Mutating a nanobody against a glycerophosphodiester phosphodiesterase family protein

The target is a glycerophosphodiester phosphodiesterase family protein from Eubacteriales.

Target sequence: MKVFAHRGFSYKYPENTLLAFKEALKLDIYGIELDVHKSKDGKLVVIHDEDIKRTFKGNGKVKDYTFEELRNFKCNKEEFENNEDCKIPLLEEVFNLIKDKDIVLNIEIKNDVIDYENIEKDVLDLIKEYNLERKILISSFNHKALEKVKI

Starting nanobody, numbered sequentially: QVQLVESGGGSVQAGGSLRLSCAASGYTFSDLNVGWFRQAPGKEREGVAALISIYDFTYYADSVKGRFTVSLDNAKNTVYLQMNSLKPEDTALYYCAATSLEYLLNFLPEFYDYWGQGTQVTVSA

Folding the sequences together gives this model.
């Protein structure tokens, strides 16, 4: 059975953060799953919702903030709000974390509500830049593309 | 159902070239992600090359980068693996495999839904 840590060790630590991923890597797991959006300035950032309010102290859509602005939001779990590893990560920070680990990374591209320009290609290019082809699965929730394949 | 049929395997001396073909029926390759895998005697099956059809984007294992090229002929509904500068270490049973677009990038055999029968490539020193 292949066990993935959904958004990292998210039962115990803030989901989709470097801390949650670092703690997941201590477990006997097959892989880690995470979610990717695109910031106002085109950075690939790791967070599940289109809006920051559920998981971070603040309001508004990820697409409307630069990465610098996104990095300043503290996570909603007060125990971890001052932890540097509990800020909104870049996708490439996660790549640096896992590149030397025997782990599979499942990247969910969150392009079903907001149609981010070129996000799929940007993710693929970053994977190629880091030579992570063998470690990564990419899933996309563009339902129209998936429905066409299944027909 | 999808059926994959491989051809083009054979024997060649080191430094030579071969072109493998994978023809699909039941679906078009534009609706599938295609991987080439190989299994050498006594070794685990490994990913060699992948094509992400909807982005015309290709990936290669480090051991074959610069020597192997994957391409798609939409008119023939056929994917090719051009293998140049072959080495004895490339000797293996080569498989064409395909999966739905749910997994846009995938070098992991357990995530592929459709497999060909395999075609043998033997490279002599």
């Amino acid at each position: 059975m292949k066990v993935f840590a959904h958004r990292g060790f998210s039962y115990k630590y803030p989901e989709n953060t470097l801390l949650a991923f670092k703690e997941a890597l201590k477990l006997d797991i097959y892989g880690i799953e995470l979610d990717v959006h695109k910031s106002k300035d085109g950075k690939l950032v790791v967070i599940h919702d289109e809006d920051i309010k559920r998981t971070f102290k603040g309001n508004g859509k990820v697409k409307d903030y630069t990465f610098e602005e996104l990095r300043n939001f503290k996570c909603n779990k007060e125990e971890f709000e001052n932890n540097e590893d509990c800020k909104i990560p870049l996708l490439e920070e996660v790549f640096n974390l896992i590149k030397d680990k025997d782990i599979v990374l499942n990247i969910e591209i969150k392009n079903d509500v907001i149609d981010y320009e070129n996000i799929e290609k940007d993710v693929l290019d970053l994977i190629k830049e880091y030579n992570l082809e063998r470690k990564i699965l990419i899933s996309s929730f563009n339902h129209k593309a998936l429905e066409k394949v299944k027909i | 159902q999808v059926q994959l049929v491989e051809s083009g395997g054979g024997s060649v001396q080191a430094g030579g070239s071969l072109r493998l073909s994978c023809a699909a029926s039941g679906y078009t390759f534009s609706d599938l992600n295609v991987g080439w895998f190989r299994q050498a005697p006594g070794k685990e099956r490994e990913g060699v090359a992948a094509l992400i059809s909807i982005y015309d984007f290709t990936y290669y294992a480090d051991s074959v980068k610069g020597r192997f090229t994957v391409s798609l002929d939409n008119a023939k509904n056929t994917v090719y693996l051009q293998m140049n500068s072959l080495k004895p270490e490339d000797t293996a049973l080569y498989y064409c495999a395909a999966t739905s677009l749910e997994y846009l990038l995938n070098f992991l055999p357990e995530f592929y839904d459709y497999w060909g029968q395999g075609t043998q490539v033997t490279v002599s020193a």

All structures here are computed, and the binding outcomes are predictions drawn from them rather than measurements.

With Asp31→Gln/Tyr103→Val in place, predicted binding falls. In the start, CDR1's Asp31 only grazes target Val149, while CDR3's Tyr103 rests on target Leu137. Valine may be too short to cover that leucine, but the candidate has no reliable pose to check this against.

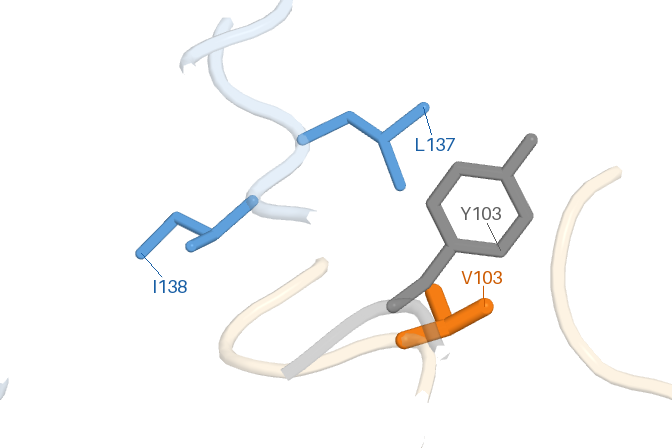
Tyr103→Val near target Leu137 and Ile138, with the old side chain gray, the new one orange and target residues blue. Here and below, any dashes link polar atoms that lie close in one sampled model; the text follows the consensus of the predictions, so the two can differ.

If I had to sum up the prediction for Phe57→Ile/Phe111→Tyr, it'd be much worse. Phe57 in CDR2 lies against target Leu124 and Lys128 on a helix, and Phe111 in CDR3 against target Lys2, Tyr30 and Leu137. No dependable pose emerges, so either the lost ring or the added hydroxyl could be responsible.

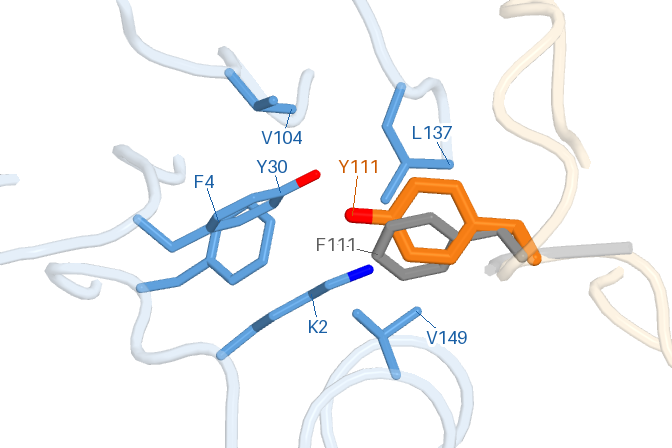
Phe111→Tyr with target Lys2, Phe4, Tyr30 and Leu137.

Following Glu102→Arg/Leu104→Phe/Glu110→Asp, all in CDR3, the complex shows impaired predicted binding. The original Leu104 packs against target Ile138 and Ser140 and forms a backbone hydrogen bond with Ile138. Glu102 skims the same stretch, and Glu110 hydrogen-bonds to target Tyr30. A bulkier residue at 104 might disturb the backbone pairing, though the candidate's placement is too uncertain to tell.

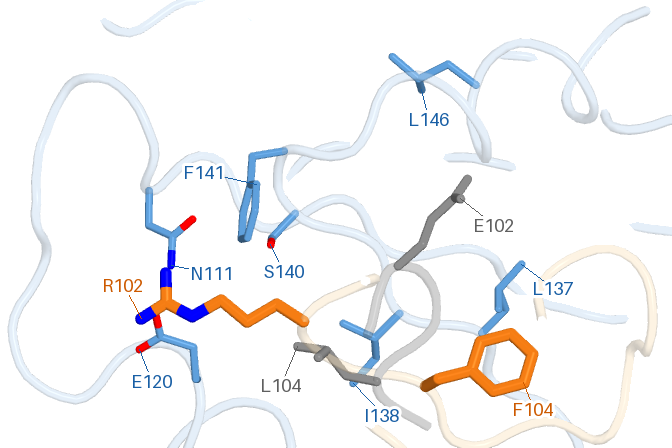
Leu104→Phe and Glu102→Arg around target Ile138, Ser140 and Phe141.

Binding-wise, the Phe57→Gln/Leu101→Tyr variant is predicted to be impaired, and it finds no convincing pose. Leu101 in CDR3 only brushes target Leu146, so I suspect the polar replacement for Phe57, which should cover target Leu124 less well.

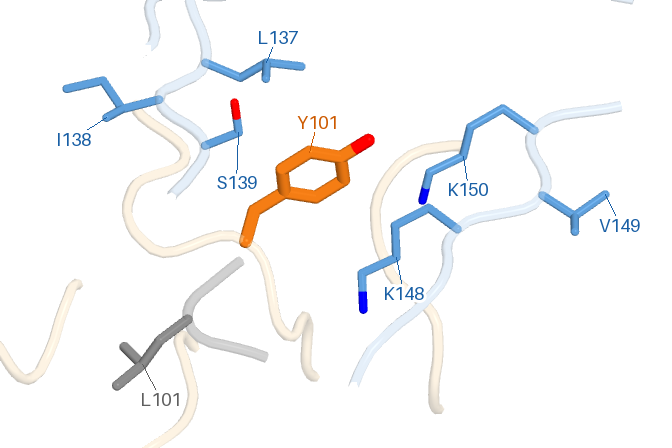
Leu101→Tyr with target Ser139, Lys148 and Val149.

With Tyr103→Arg/Asn106→Thr in CDR3, modelled binding stays about level. Both original residues lean on target Leu137. Arg103 keeps only a light touch there, while Thr106 hydrogen-bonds to the backbone of target Glu133 and Ile136. Binder Ile54 gains contact with target Leu146 and Val149, but binder Leu105 loses its hold on target Ile138. The changes seem to cancel, and the start remains the parent sequence.

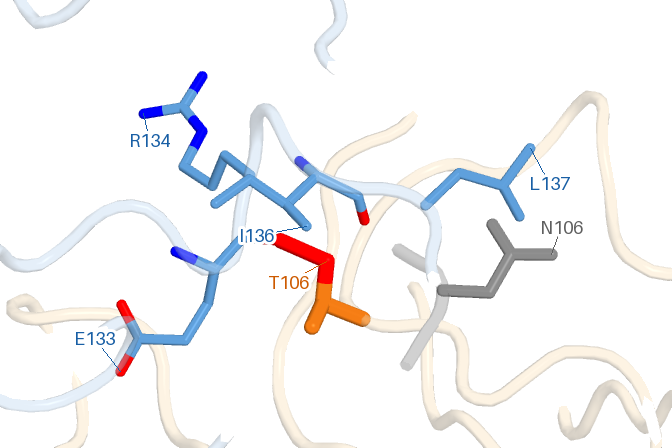
Asn106→Thr beside target Glu133, Arg134, Ile136 and Leu137.

My verdict on Glu102→Leu/Tyr103→Met/Phe107→Tyr is much worse predicted binding. Besides changing two CDR3 residues near target Leu137 and Ile138, it adds a hydroxyl to Phe107, which sits against the target's Glu133–Arg134 loop. Without a trustworthy pose, the contacts can't explain the drop.

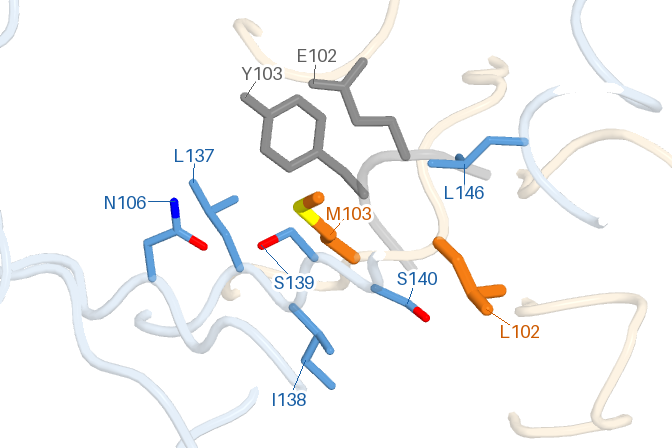
Glu102→Leu and Tyr103→Met overlaid on the parent's pose, near target Leu137 through Ser140.

Following Leu101→Gly/Leu105→Pro in CDR3, the complex shows greatly improved predicted binding. That is surprising, because Leu105 packs against target Leu124, Ile127 and Ile138 and bonds to the Ile138 backbone, whereas Pro105 just grazes target Ile136 and Leu137. Gly101 makes no lasting contact.

The gains appear in CDR2, where Tyr55, Phe57 and Tyr59 pick up target Lys121, Asp125 and Lys128, respectively. Perhaps reshaping CDR3 lets CDR2 settle onto the helix, though neither mutation is tested alone. This becomes the parent sequence.

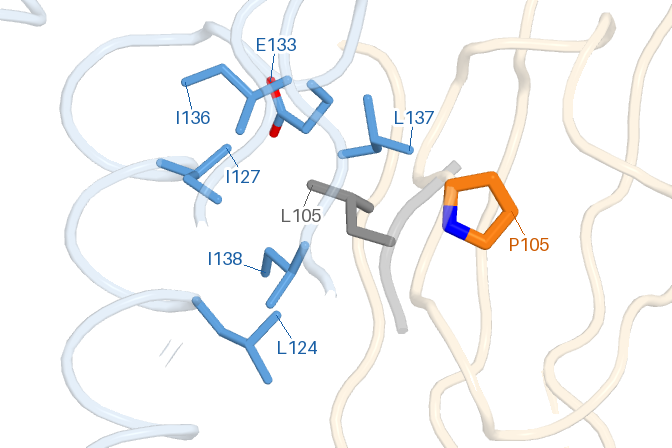
Leu105→Pro among target Leu124, Ile127, Ile136 and Ile138.

For binding, the Tyr59→Val/Tyr103→Ile/Asn106→Asp variant is predicted to be severely impaired, with no settled pose. In the parent, CDR2's Tyr59 spans target Leu124, Ile127, Lys128 and Glu133, a lot for valine to cover. Tyr103 now meets target Ser139. Asn106 touches target Glu133 and bonds to the Ile136 backbone, so aspartate there could suffer charge repulsion.

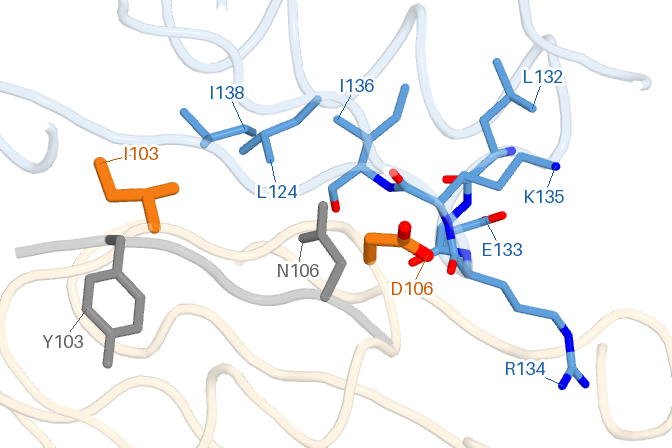
Tyr103→Ile and Asn106→Asp overlaid on the parent's pose, with target Glu133, Ile136 and Ile138.

With Ser53→Ala/Tyr59→Phe/Asn106→Leu in place, predicted binding rises. Position 53 in CDR2 has no steady target contact either way. Phe59 gives up tyrosine's hydrogen bond to the target Leu124 backbone but keeps the same packing partners. Leu106 trades its hydrogen bond for packing against target Ile127 and Ile136, still touching Glu133, and binder Tyr55 gains target Phe141. This patch appears to value nonpolar coverage over those bonds. All three mutations carry forward.

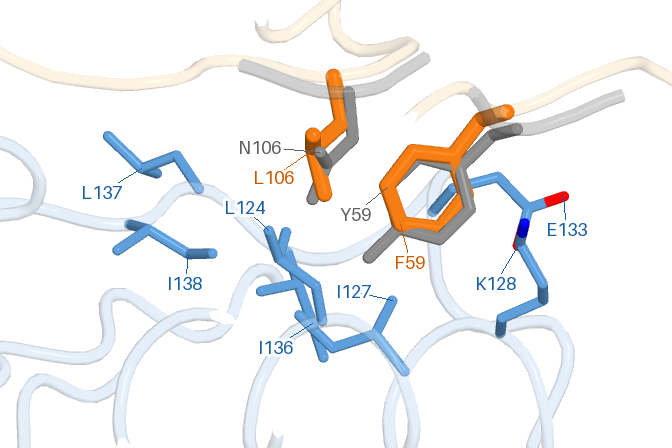
Tyr59→Phe and Asn106→Leu by target Leu124, Ile127, Glu133 and Ile136.

In brief, the forecast for Phe57→Asp/Leu104→Gly/Leu106→Phe is much worse, and no credible pose forms. Aspartate replaces a ring spanning target Lys121, Leu124, Asp125 and Lys128, bringing negative charge near Asp125. Glycine removes the packing against target Ile138 and Phe141, and phenylalanine may crowd the space Leu106 fills. Any of these could hurt.

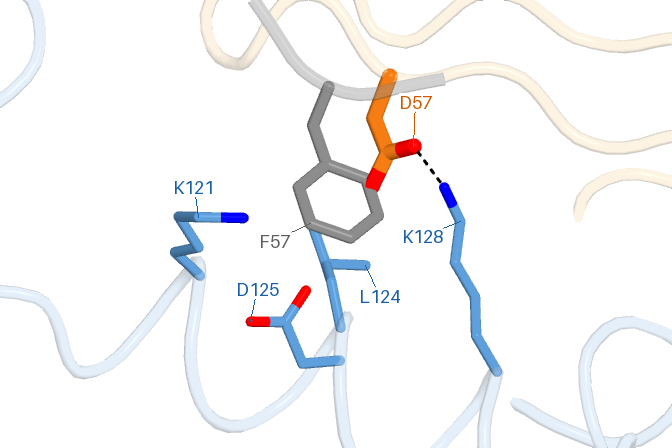
Phe57→Asp facing target Lys121, Leu124, Asp125 and Lys128.

Following Phe57→Ile/Phe59→Trp/Leu106→Asp, the complex shows sharply impaired predicted binding. Both CDR2 rings on the target helix change size, and an acid replaces the leucine lying between target Ile127, Glu133 and Ile136. Burying that charge would probably be costly, but the pose is unresolved.

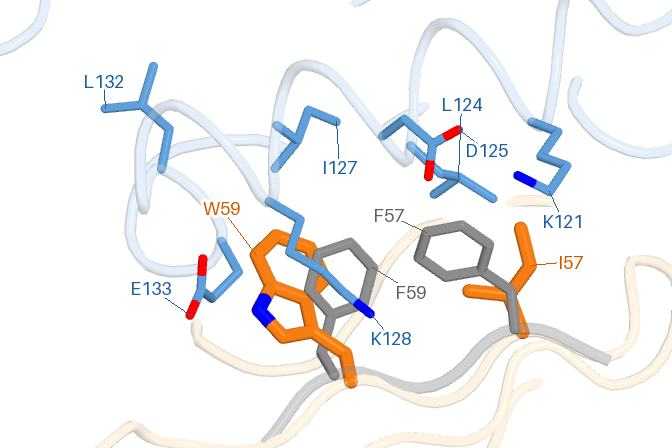
Phe57→Ile and Phe59→Trp overlaid on the parent's pose, along target Leu124, Ile127 and Lys128.

As for binding, the Pro105→Trp/Glu110→Tyr/Phe111→Trp variant is computed to be heavily impaired. Trp105 packs against target Leu137, which proline only brushes. Tyr110 stays on target Lys2 but loses glutamate's charge and its hydrogen bond to Tyr30. Trp111 keeps target Phe4 and Tyr30, bonds to the latter and adds Lys2, but leaves Leu137. The contacts alone hardly explain so large a drop; the bigger rings may strain CDR3.

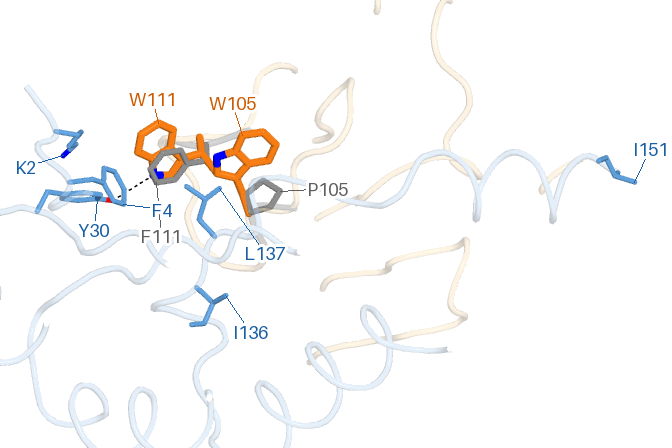
Phe111→Trp and Pro105→Trp with target Lys2, Phe4, Tyr30 and Leu137.

With Ile54→Thr/Phe57→Ser/Pro105→Leu in place, expected binding falls steeply, and the nanobody cannot be placed reliably. Ile54 in CDR2 has only slight contact with target Phe141. Likelier causes are serine leaving the target helix uncovered and Leu105 undoing part of the earlier CDR3 change.

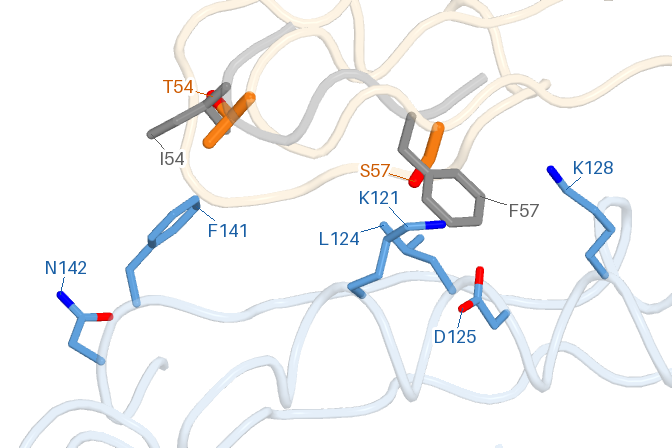
Phe57→Ser and Ile54→Thr near target Leu124, Lys128 and Phe141.

My one-word summary of the prediction for Tyr55→Ile/Tyr103→Arg is better. Tyr55 in CDR2 contacts target Glu120 and Phe141, whereas Ile55 reaches Leu146 on another target helix, a natural aliphatic match. Arg103 keeps target Leu137, presumably through its long hydrocarbon stem, and lets go of Ser139. Arg103 also appears in an earlier neutral candidate, which hints that Ile55 matters more, although the background differs. Both join the parent sequence.

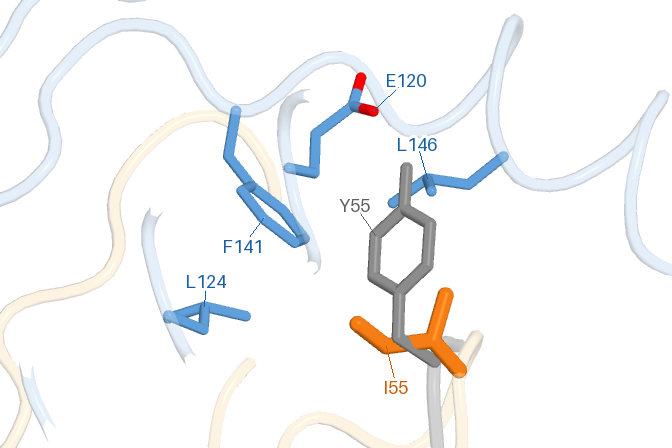
Tyr55→Ile with target Glu120, Leu124, Phe141 and Leu146.

Following Ser30→Gly/Glu110→Asp, the complex shows essentially unchanged predicted binding. Position 30 in CDR1 makes no stable target contact before or after. Asp110 loses the hydrogen bond to target Tyr30 but forms a salt bridge with Lys2, apparently an even trade. The parent sequence stays.

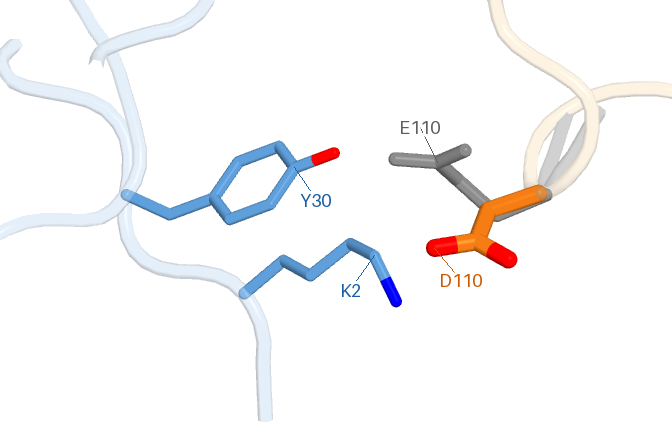
Glu110→Asp beside target Lys2 and Tyr30.

The best design overall therefore carries Ser53→Ala/Tyr55→Ile/Tyr59→Phe/Leu101→Gly/Tyr103→Arg/Leu105→Pro/Asn106→Leu. It has a confidently modelled interface and is predicted to bind far better than the start.

Final sequence: QVQLVESGGGSVQAGGSLRLSCAASGYTFSDLNVGWFRQAPGKEREGVAALIAIIDFTFYADSVKGRFTVSLDNAKNTVYLQMNSLKPEDTALYYCAATSGERLPLFLPEFYDYWGQGTQVTVSA

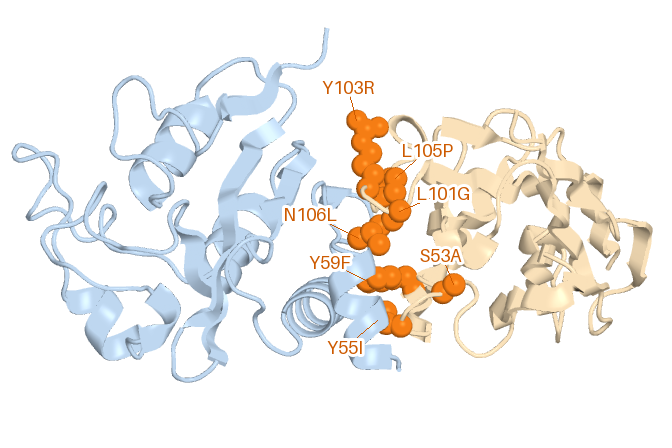
The final complex, with the target pale blue, the binder pale orange and side chains that differ from the start as orange spheres.

For this target, the predictions favor nonpolar coverage from CDR2 and backbone pairing from CDR3. In CDR2, that means phenylalanines at 57 and 59 over the target's Lys121–Lys128 helix, and isoleucines at 54 and 55 against target Leu146. In CDR3, residues 102, 104 and 107 hydrogen-bond to the target backbone at Ser140 and Phe141, Ile138, and Glu133, respectively. Leucines at 104, 106 and 108 cover the target's Ile136–Ile138 strand, and Phe111 meets target Phe4, Tyr30 and Leu137. Gly101 with Pro105 is favored as a pair, position 103 accepts tyrosine or arginine, and either acid suits 110 beside target Lys2.

The predictions argue against replacing Phe57 or Leu104, putting aspartate at 106, or enlarging Phe111. Each of these appears only alongside other mutations, so the individual blame remains an inference.